Q: The target is the nitrite reductase small subunit from Halomonadaceae.

Target sequence: MTATALKKDMNMADSPNSEAFENHASENNTAWQKVCTKADLVEYSGVAAWLETADGPAQVAIFYLPGGQQKQGDKLYALDHHDPFSNANVIARGIVGDLKGAPVVASPIYKQHFRLEDGQCLEDESVKLRTWKIEFKGDEVWVEGKPH

Starting minibinder: QDYNLELIKQGLPEEPSDLTLIMYLAIAAIEEEVPEEIKKKVFDAAKKRGFSYEVYYDEKFGGNYPRVKIKKN

Predicted starting complex, target first:
Amino acid sequence: MTATALKKDMNMADSPNSEAFENHASENNTAWQKVCTKADLVEYSGVAAWLETADGPAQVAIFYLPGGQQKQGDKLYALDHHDPFSNANVIARGIVGDLKGAPVVASPIYKQHFRLEDGQCLEDESVKLRTWKIEFKGDEVWVEGKPH
Amino acid sequence: QDYNLELIKQGLPEEPSDLTLIMYLAIAAIEEEVPEEIKKKVFDAAKKRGFSYEVYYDEKFGGNYPRVKIKKN
């Protein structure tokens, strides 16, 4: 609810159990990091999280597409939260959909579509969002700090 | 320009995937310029396939940007 939560996201460690996973296993590294839990996710939607990447901290948009009643069909995607068209950290707030057979997210500002798998903008071939490897480990959500 | 409005004004595709339907449902839920005929078809199709939605506003960005939470019943 408060603006203070967003300010803390700039410096990591906004979780109660962060002393064990404060993202300091190796600062500015490529290590896998726990960013949230499955309970933090919103179905067919995005949430924003902090990630320590090889290029410094970044805000990432995490999208969760349930696979129905089969858990191995669940899909997670991690994209840059920054929208280069609007210069705002808004991608997690975008509408998720399917265009040309691929899952996409539309930025909330100017509605460009980005493929969830690789970050490619469908309306401008010269624009691509960073993506990261992401997976469930039990009920935990982990992201590799090395962008792809 | 609004790429989502352009898409939905063409109408709901035949046999849409769940993700396509979810996308159109979210657009129809928050965009005022969607023709009412199209909104009705989208809402009816979503309800038949067990999807519902809730619109809420993200106060962190001034409260002006509606978001849509989709639920499958």

A: All structures and effects here come from comparing computed predictions, not from measurements.

Q: Can you tell me whether the binder mutations Leu19Lys and Ile27Thr damage the interface?

A: Yes, predicted binding suffers badly. Binder Leu19, in the second helix, nestles against target Leu65, Gly97, Asp98 and Pro103, while binder Ile27 only grazes target Ile95. The mutant has no reliable placement, plausibly because lysine brings a charge into a largely nonpolar site.

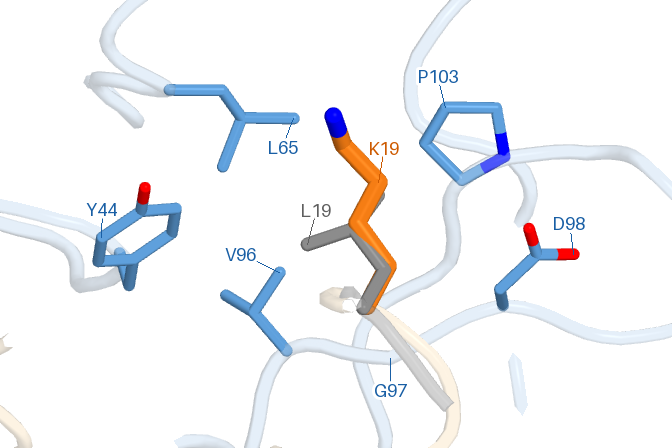
Leu19Lys near target Leu65, Gly97 and Pro103, with the old side chain gray, the new orange and target residues blue. Only one of the repeated predictions is pictured each time, with dashes for its possible hydrogen bonds; the text follows the consensus of the predictions, so the two can differ.

Q: What would you expect Glu31Phe with Lys60Phe to do to binding?

A: Probably weaken it, the prediction says. In the binder's loops, Phe60 gains contact with target Val90 and Arg93, but Phe31 cannot keep glutamate's salt bridge to target Lys111. Binder Asp2 loses its bridge too, and the losses apparently outweigh the new packing.

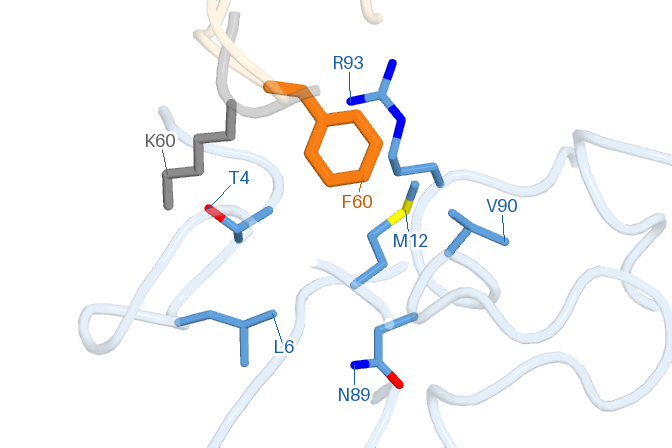
Lys60Phe beside target Val90 and Arg93.

Q: How would Ile22Pro with Arg67Tyr change the interaction?

A: It would weaken greatly in the model, with no dependable bound arrangement. Binder Ile22 rests on target Tyr44, and binder Arg67, in the second strand, hydrogen-bonds to target Ser45 and the backbone of Gly46 and Ala92. Proline may distort the second helix, though either mutation could be responsible.

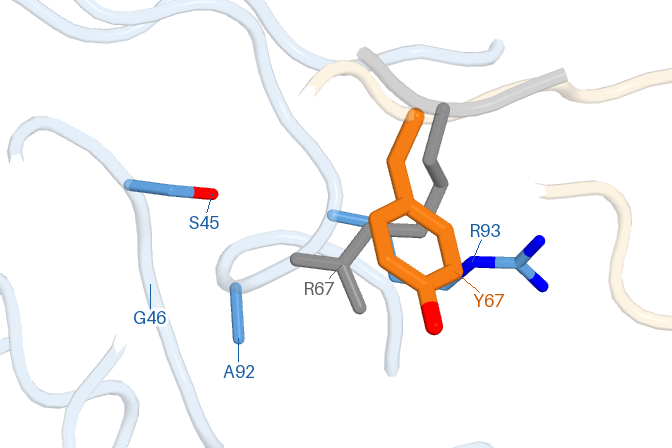
Arg67Tyr with target Ser45, Gly46, Ala92 and Arg93.

Q: Does Tyr3Arg with Asn4Ser help or hurt?

A: Neither, as predicted. In the binder's first helix, Tyr3 lies against target Lys111, Gln112 and Glu123. Arginine instead pairs with target Glu123 and bonds to the Leu122 backbone, but approaches the positive Lys100. Serine keeps asparagine's hydrogen bond to target His113. With binder Asp2 and Leu7 losing contacts, gains and losses seem to cancel, and the starting design remains the incumbent.

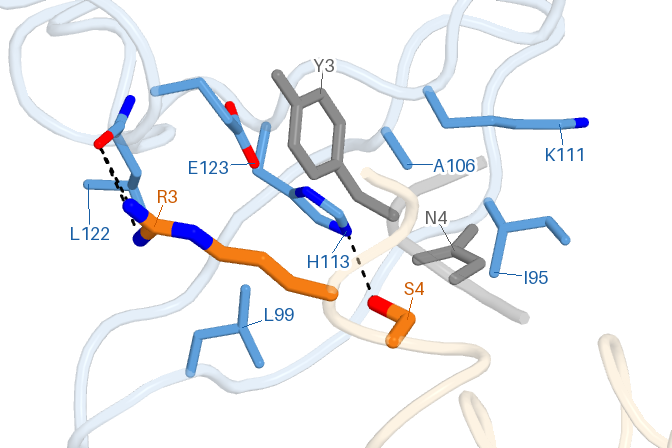
Tyr3Arg and Asn4Ser near target His113, Leu122 and Glu123.

Q: Relative to the incumbent, would Asp2Ala with Phe51Tyr raise or lower binding?

A: Lower it sharply, by prediction, leaving no convincing complex. Alanine removes the salt bridge to target Lys111, while binder Phe51, in the first strand, has no stable target contact. Other mutants lose that bridge and still dock, so the contacts don't explain so large a drop.

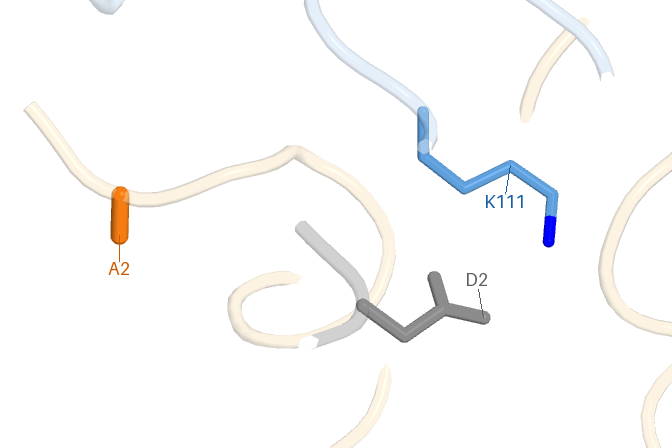
Asp2Ala beside target Lys111.

Q: Does Tyr3Ile with Ile27Gln weaken or strengthen binding?

A: It weakens predicted binding. Binder Gln27 settles against target Ile95, but Ile3 trades tyrosine's contacts for target His113. The salt bridges to target Lys111 and the packing on Leu99 also vanish, suggesting that isoleucine seats the first helix less well.

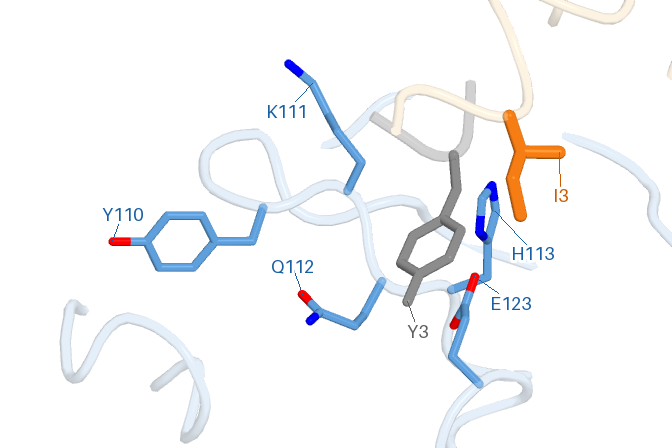
Tyr3Ile among target Lys111, Gln112, His113 and Glu123.

Q: Would Leu7Met with Arg67His damage the interface?

A: Yes, modelled binding suffers. Methionine preserves the first helix's contact with target Leu99. Histidine still touches target Arg93 but loses arginine's hydrogen bonds, perhaps for lack of reach. The binder shifts, and its Asp2 and Tyr3 lose contacts.

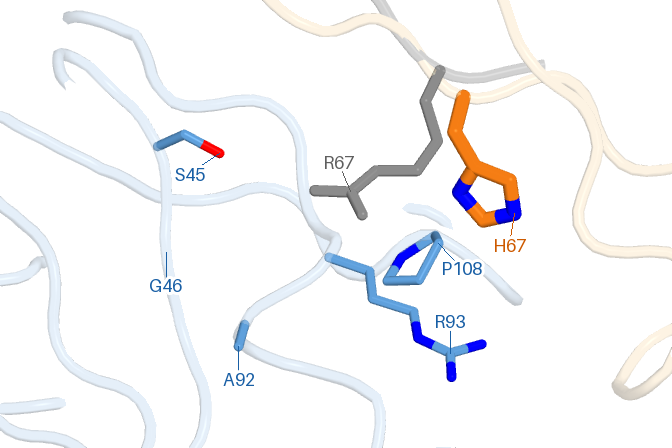
Arg67His near target Ser45 and Arg93.

Q: What should Ala26Tyr with Lys69Met do to binding, if anything?

A: They are expected to weaken it. Binder position 26 touches target Ile95 either way, and position 69 has no lasting contact. Binder Thr20 gains a hydrogen bond to the target's Asp98 backbone, while binder Arg67 stops leaning on target Arg93. Tyrosine's bulk may disturb the fit.

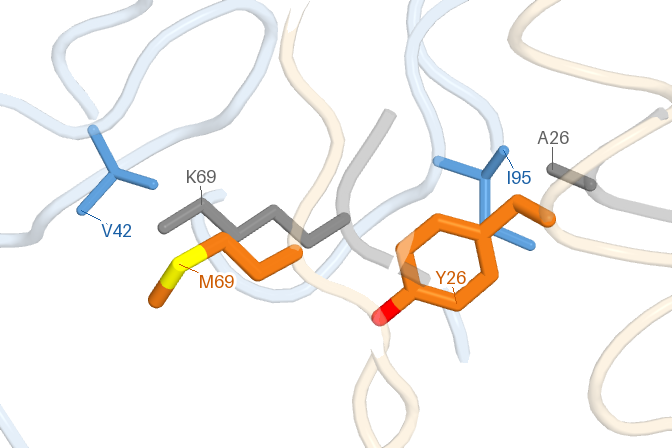
Ala26Tyr and Lys69Met with target Val42 and Ile95.

Q: How would Leu19Ala with Phe61Ser affect the interaction?

A: It would weaken severely, with no clear docking predicted. Alanine shortens the side chain that reaches target Leu65 and Pro103, and serine removes a loop's ring from target Arg93. Lost nonpolar packing is the likely cause, at either site or both.

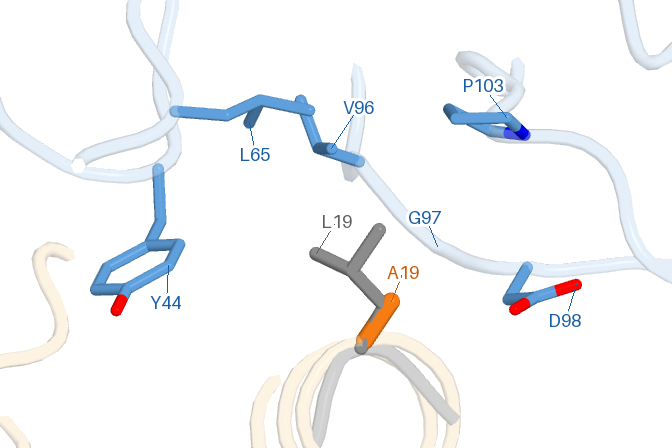
Leu19Ala facing target Leu65, Gly97 and Pro103.

Q: Do Met23Asn and Lys60Ile help or hurt?

A: They hurt greatly in the prediction, leaving the binder's position uncertain. Binder Met23, in the second helix, covers target Gly97, whereas binder Lys60 has no consistent partner. Glycine leaves room that a long, nonpolar methionine probably fills better than a short, polar asparagine.

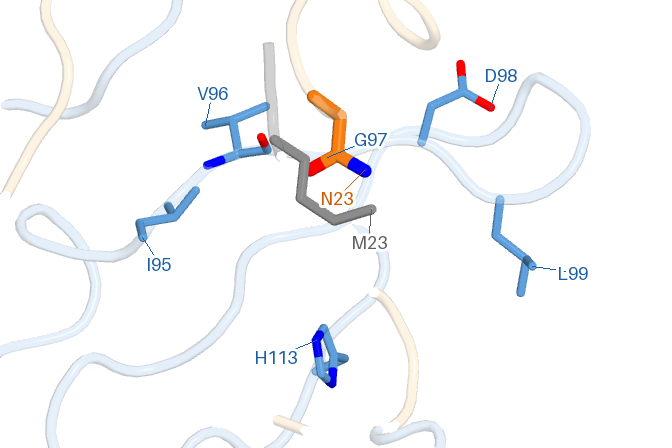
Met23Asn near target Ile95, Gly97 and Leu99.

Q: Against the incumbent, would Asp2Ser with Tyr3Arg raise or lower binding?

A: Lower it, the model suggests. Serine gives up the salt bridge to target Lys111, and arginine touches target Lys111 and Glu123 without forming one. A new contact between binder Ile30 and target Ile95 doesn't compensate. Tyr3Arg is tolerated alongside Asn4Ser, so the accompanying mutation seems to matter.

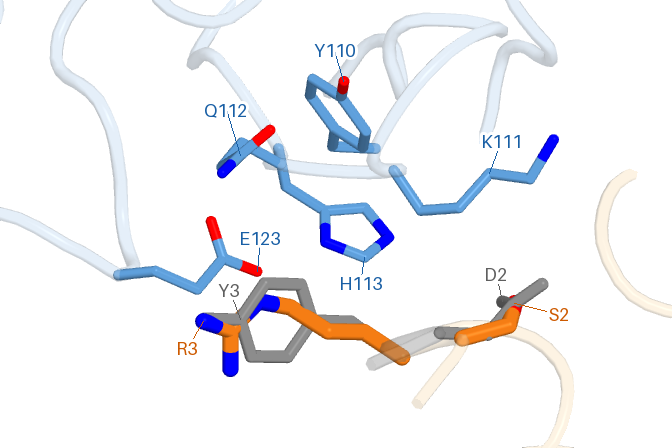
Tyr3Arg and Asp2Ser beside target Lys111 and Glu123.

Q: Does Leu7Tyr with Arg67Trp weaken or strengthen binding?

A: It strengthens predicted binding, and this mutant becomes the incumbent. Tyrosine keeps target Leu99, reaches His113 and hydrogen-bonds to Glu123. Tryptophan gives up arginine's backbone bonds but retains the hydrogen bond to target Ser45 and lies against Val42 and Arg93. Its neutral ring plausibly relieves repulsion there, though neither mutation can be credited alone. The binder shifts, and its Asp2 and Glu31 lose their salt bridges to target Lys111.

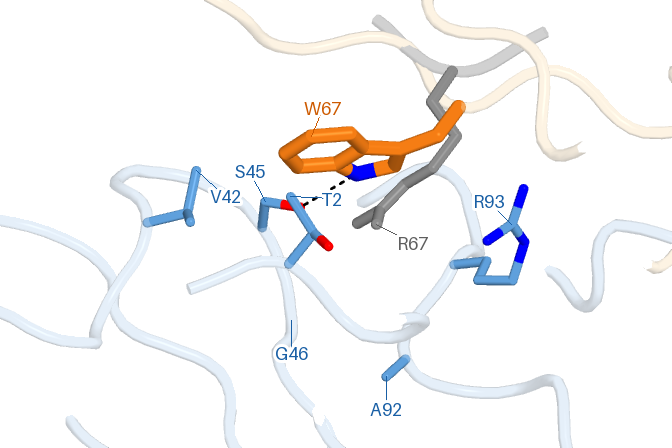
Arg67Trp with target Val42, Ser45 and Arg93.

Q: Do Met23Gln and Glu31Asp damage this incumbent's interface?

A: Yes, binding is predicted to suffer. Binder Met23 now spans target Ile95, Gly97 and Leu99. Glutamine keeps only the glycine, and its new bond to the target's Asp98 backbone seems poor compensation. Binder Asp31 loses a faint contact with target Lys111. As the binder moves, its Tyr7 loses the bond to target Glu123 and its Trp67 leaves target Val42.

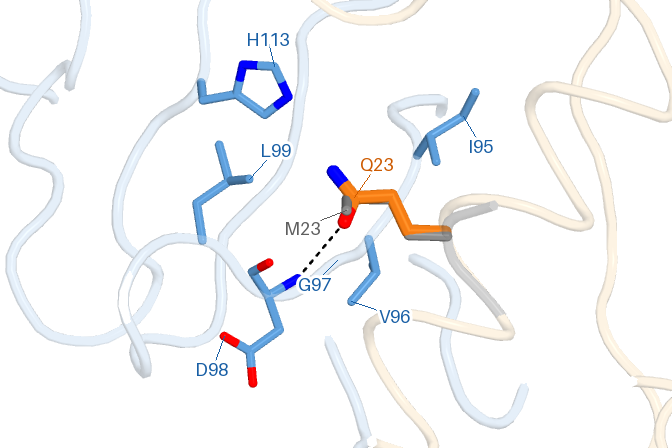
Met23Gln near target Gly97, Asp98 and Leu99.

Q: What would you expect from Tyr65Lys with Ile70Glu?

A: Much weaker predicted binding, with no settled complex. The binder's loop residue Tyr65 sits against target Pro108 and Ile109, a nonpolar patch probably ill suited to lysine. Binder Ile70 just brushes target Glu43 and Tyr44, and glutamate there might repel the former or unsettle its own strand.

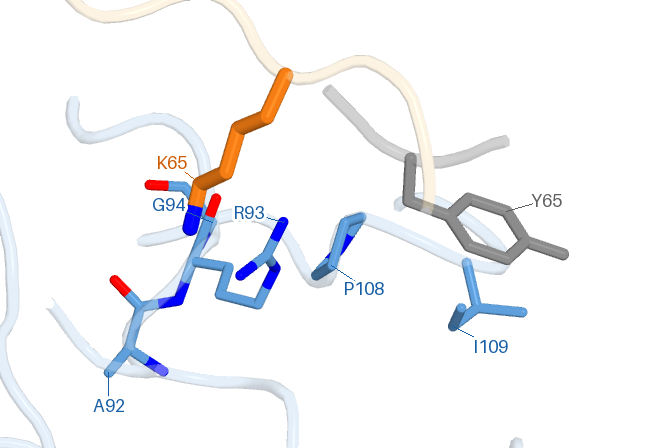
Tyr65Lys beside target Pro108 and Ile109.

Q: How would Tyr3Lys with Met23Asp change the interaction?

A: It would weaken drastically in the model, which finds no trustworthy fit. Lysine puts a positive charge beside target Lys111, and aspartate brings a negative one to target Ile95, Gly97 and Leu99. Burying it is probably costly, consistent with the other polar replacements of binder Met23.

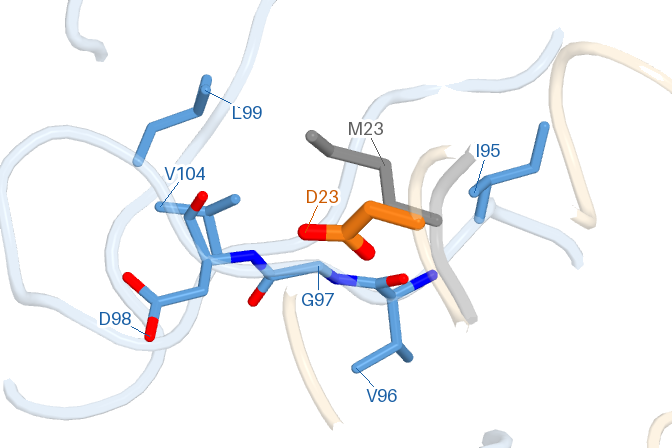
Met23Asp facing target Ile95, Gly97 and Leu99.

Q: Does Gln1Phe with Ser17Asn help or hurt?

A: It hurts predicted binding badly. Both binder loop positions go from marginal to definite contact, with phenylalanine against target Lys111 and asparagine hydrogen-bonded to target Asp98. The binder shifts, gaining contacts around target Pro108, but its Tyr3 leaves target Gln112 and its Tyr7 leaves target His113 and Glu123. Those first-helix contacts may matter more.

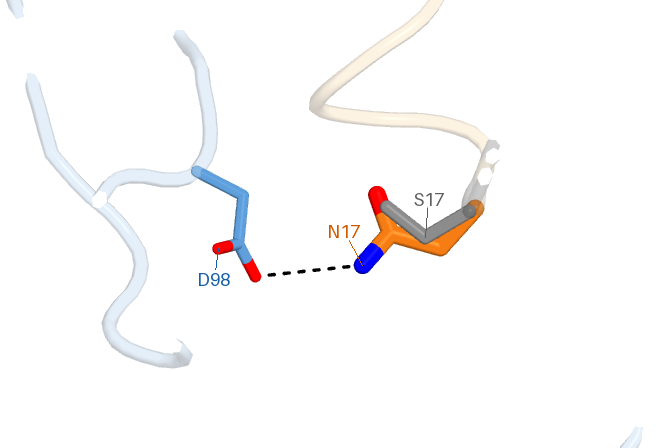
Ser17Asn beside target Asp98.

Q: Relative to the incumbent, would Tyr65Leu with Lys69Val raise or lower binding?

A: Raise it, by prediction, so both mutations are kept. Leucine holds target Pro108 and exchanges Ile109 for Val90. Valine touches target Val42, as lysine does, but without a charge. Compact nonpolar side chains plausibly suit these patches, though their separate effects are unknown. Binder Met23 loses contact with target Ile95.

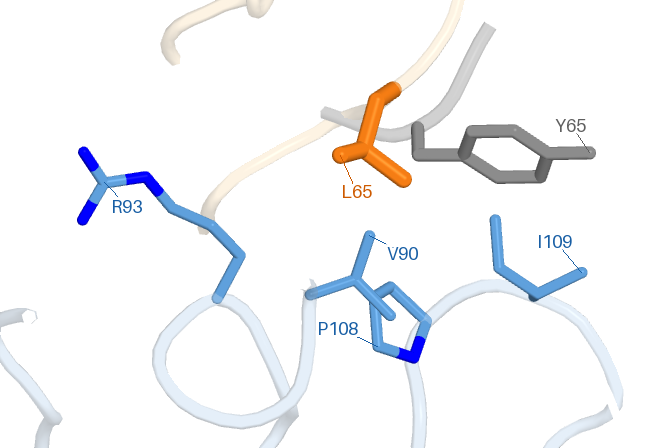
Tyr65Leu among target Val90, Pro108 and Ile109.

Q: Which design is best overall?

A: The one carrying Leu7Tyr, Tyr65Leu, Arg67Trp and Lys69Val. Its interface is confidently modelled, and its predicted binding is far better than the starting design's.

Final sequence: QDYNLEYIKQGLPEEPSDLTLIMYLAIAAIEEEVPEEIKKKVFDAAKKRGFSYEVYYDEKFGGNLPWVVIKKN

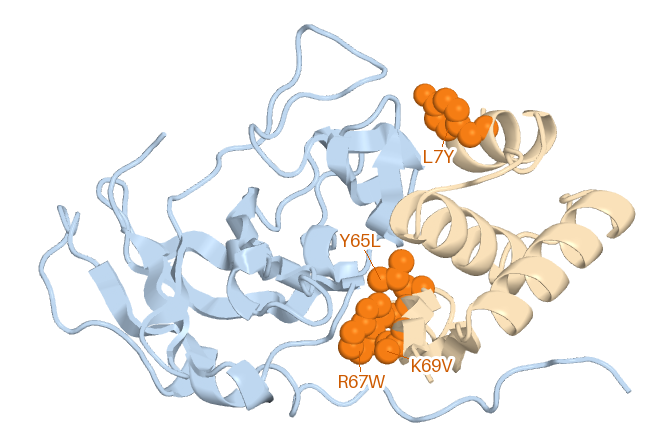
The whole final complex, with the target pale blue, the binder pale orange and side chains that differ from the start as orange spheres.

Q: What does this target want from a binder?

A: The predictions favor a nonpolar face on the second helix: binder Leu19 against target Leu65 and Pro103, Ile22 on target Tyr44, Met23 over target Gly97 and Leu99, and a small Ala26 by target Ile95. On the first helix, they favor Tyr3 along target Lys111, Gln112 and Glu123, Tyr7 against target Leu99 and His113, and a hydrogen-bonding side chain at position 4. Farther along, they favor Trp67 beside target Ser45 and Arg93, Leu65 on target Val90 and Pro108, and Val69 on target Val42.

Since the mutations come in pairs, these preferences are inferences. The predictions argue against charged or shortened side chains at binder position 19, polar ones at 23, proline in the second helix, charges at 65 and 70 together, and new peripheral contacts that cost the first helix its own.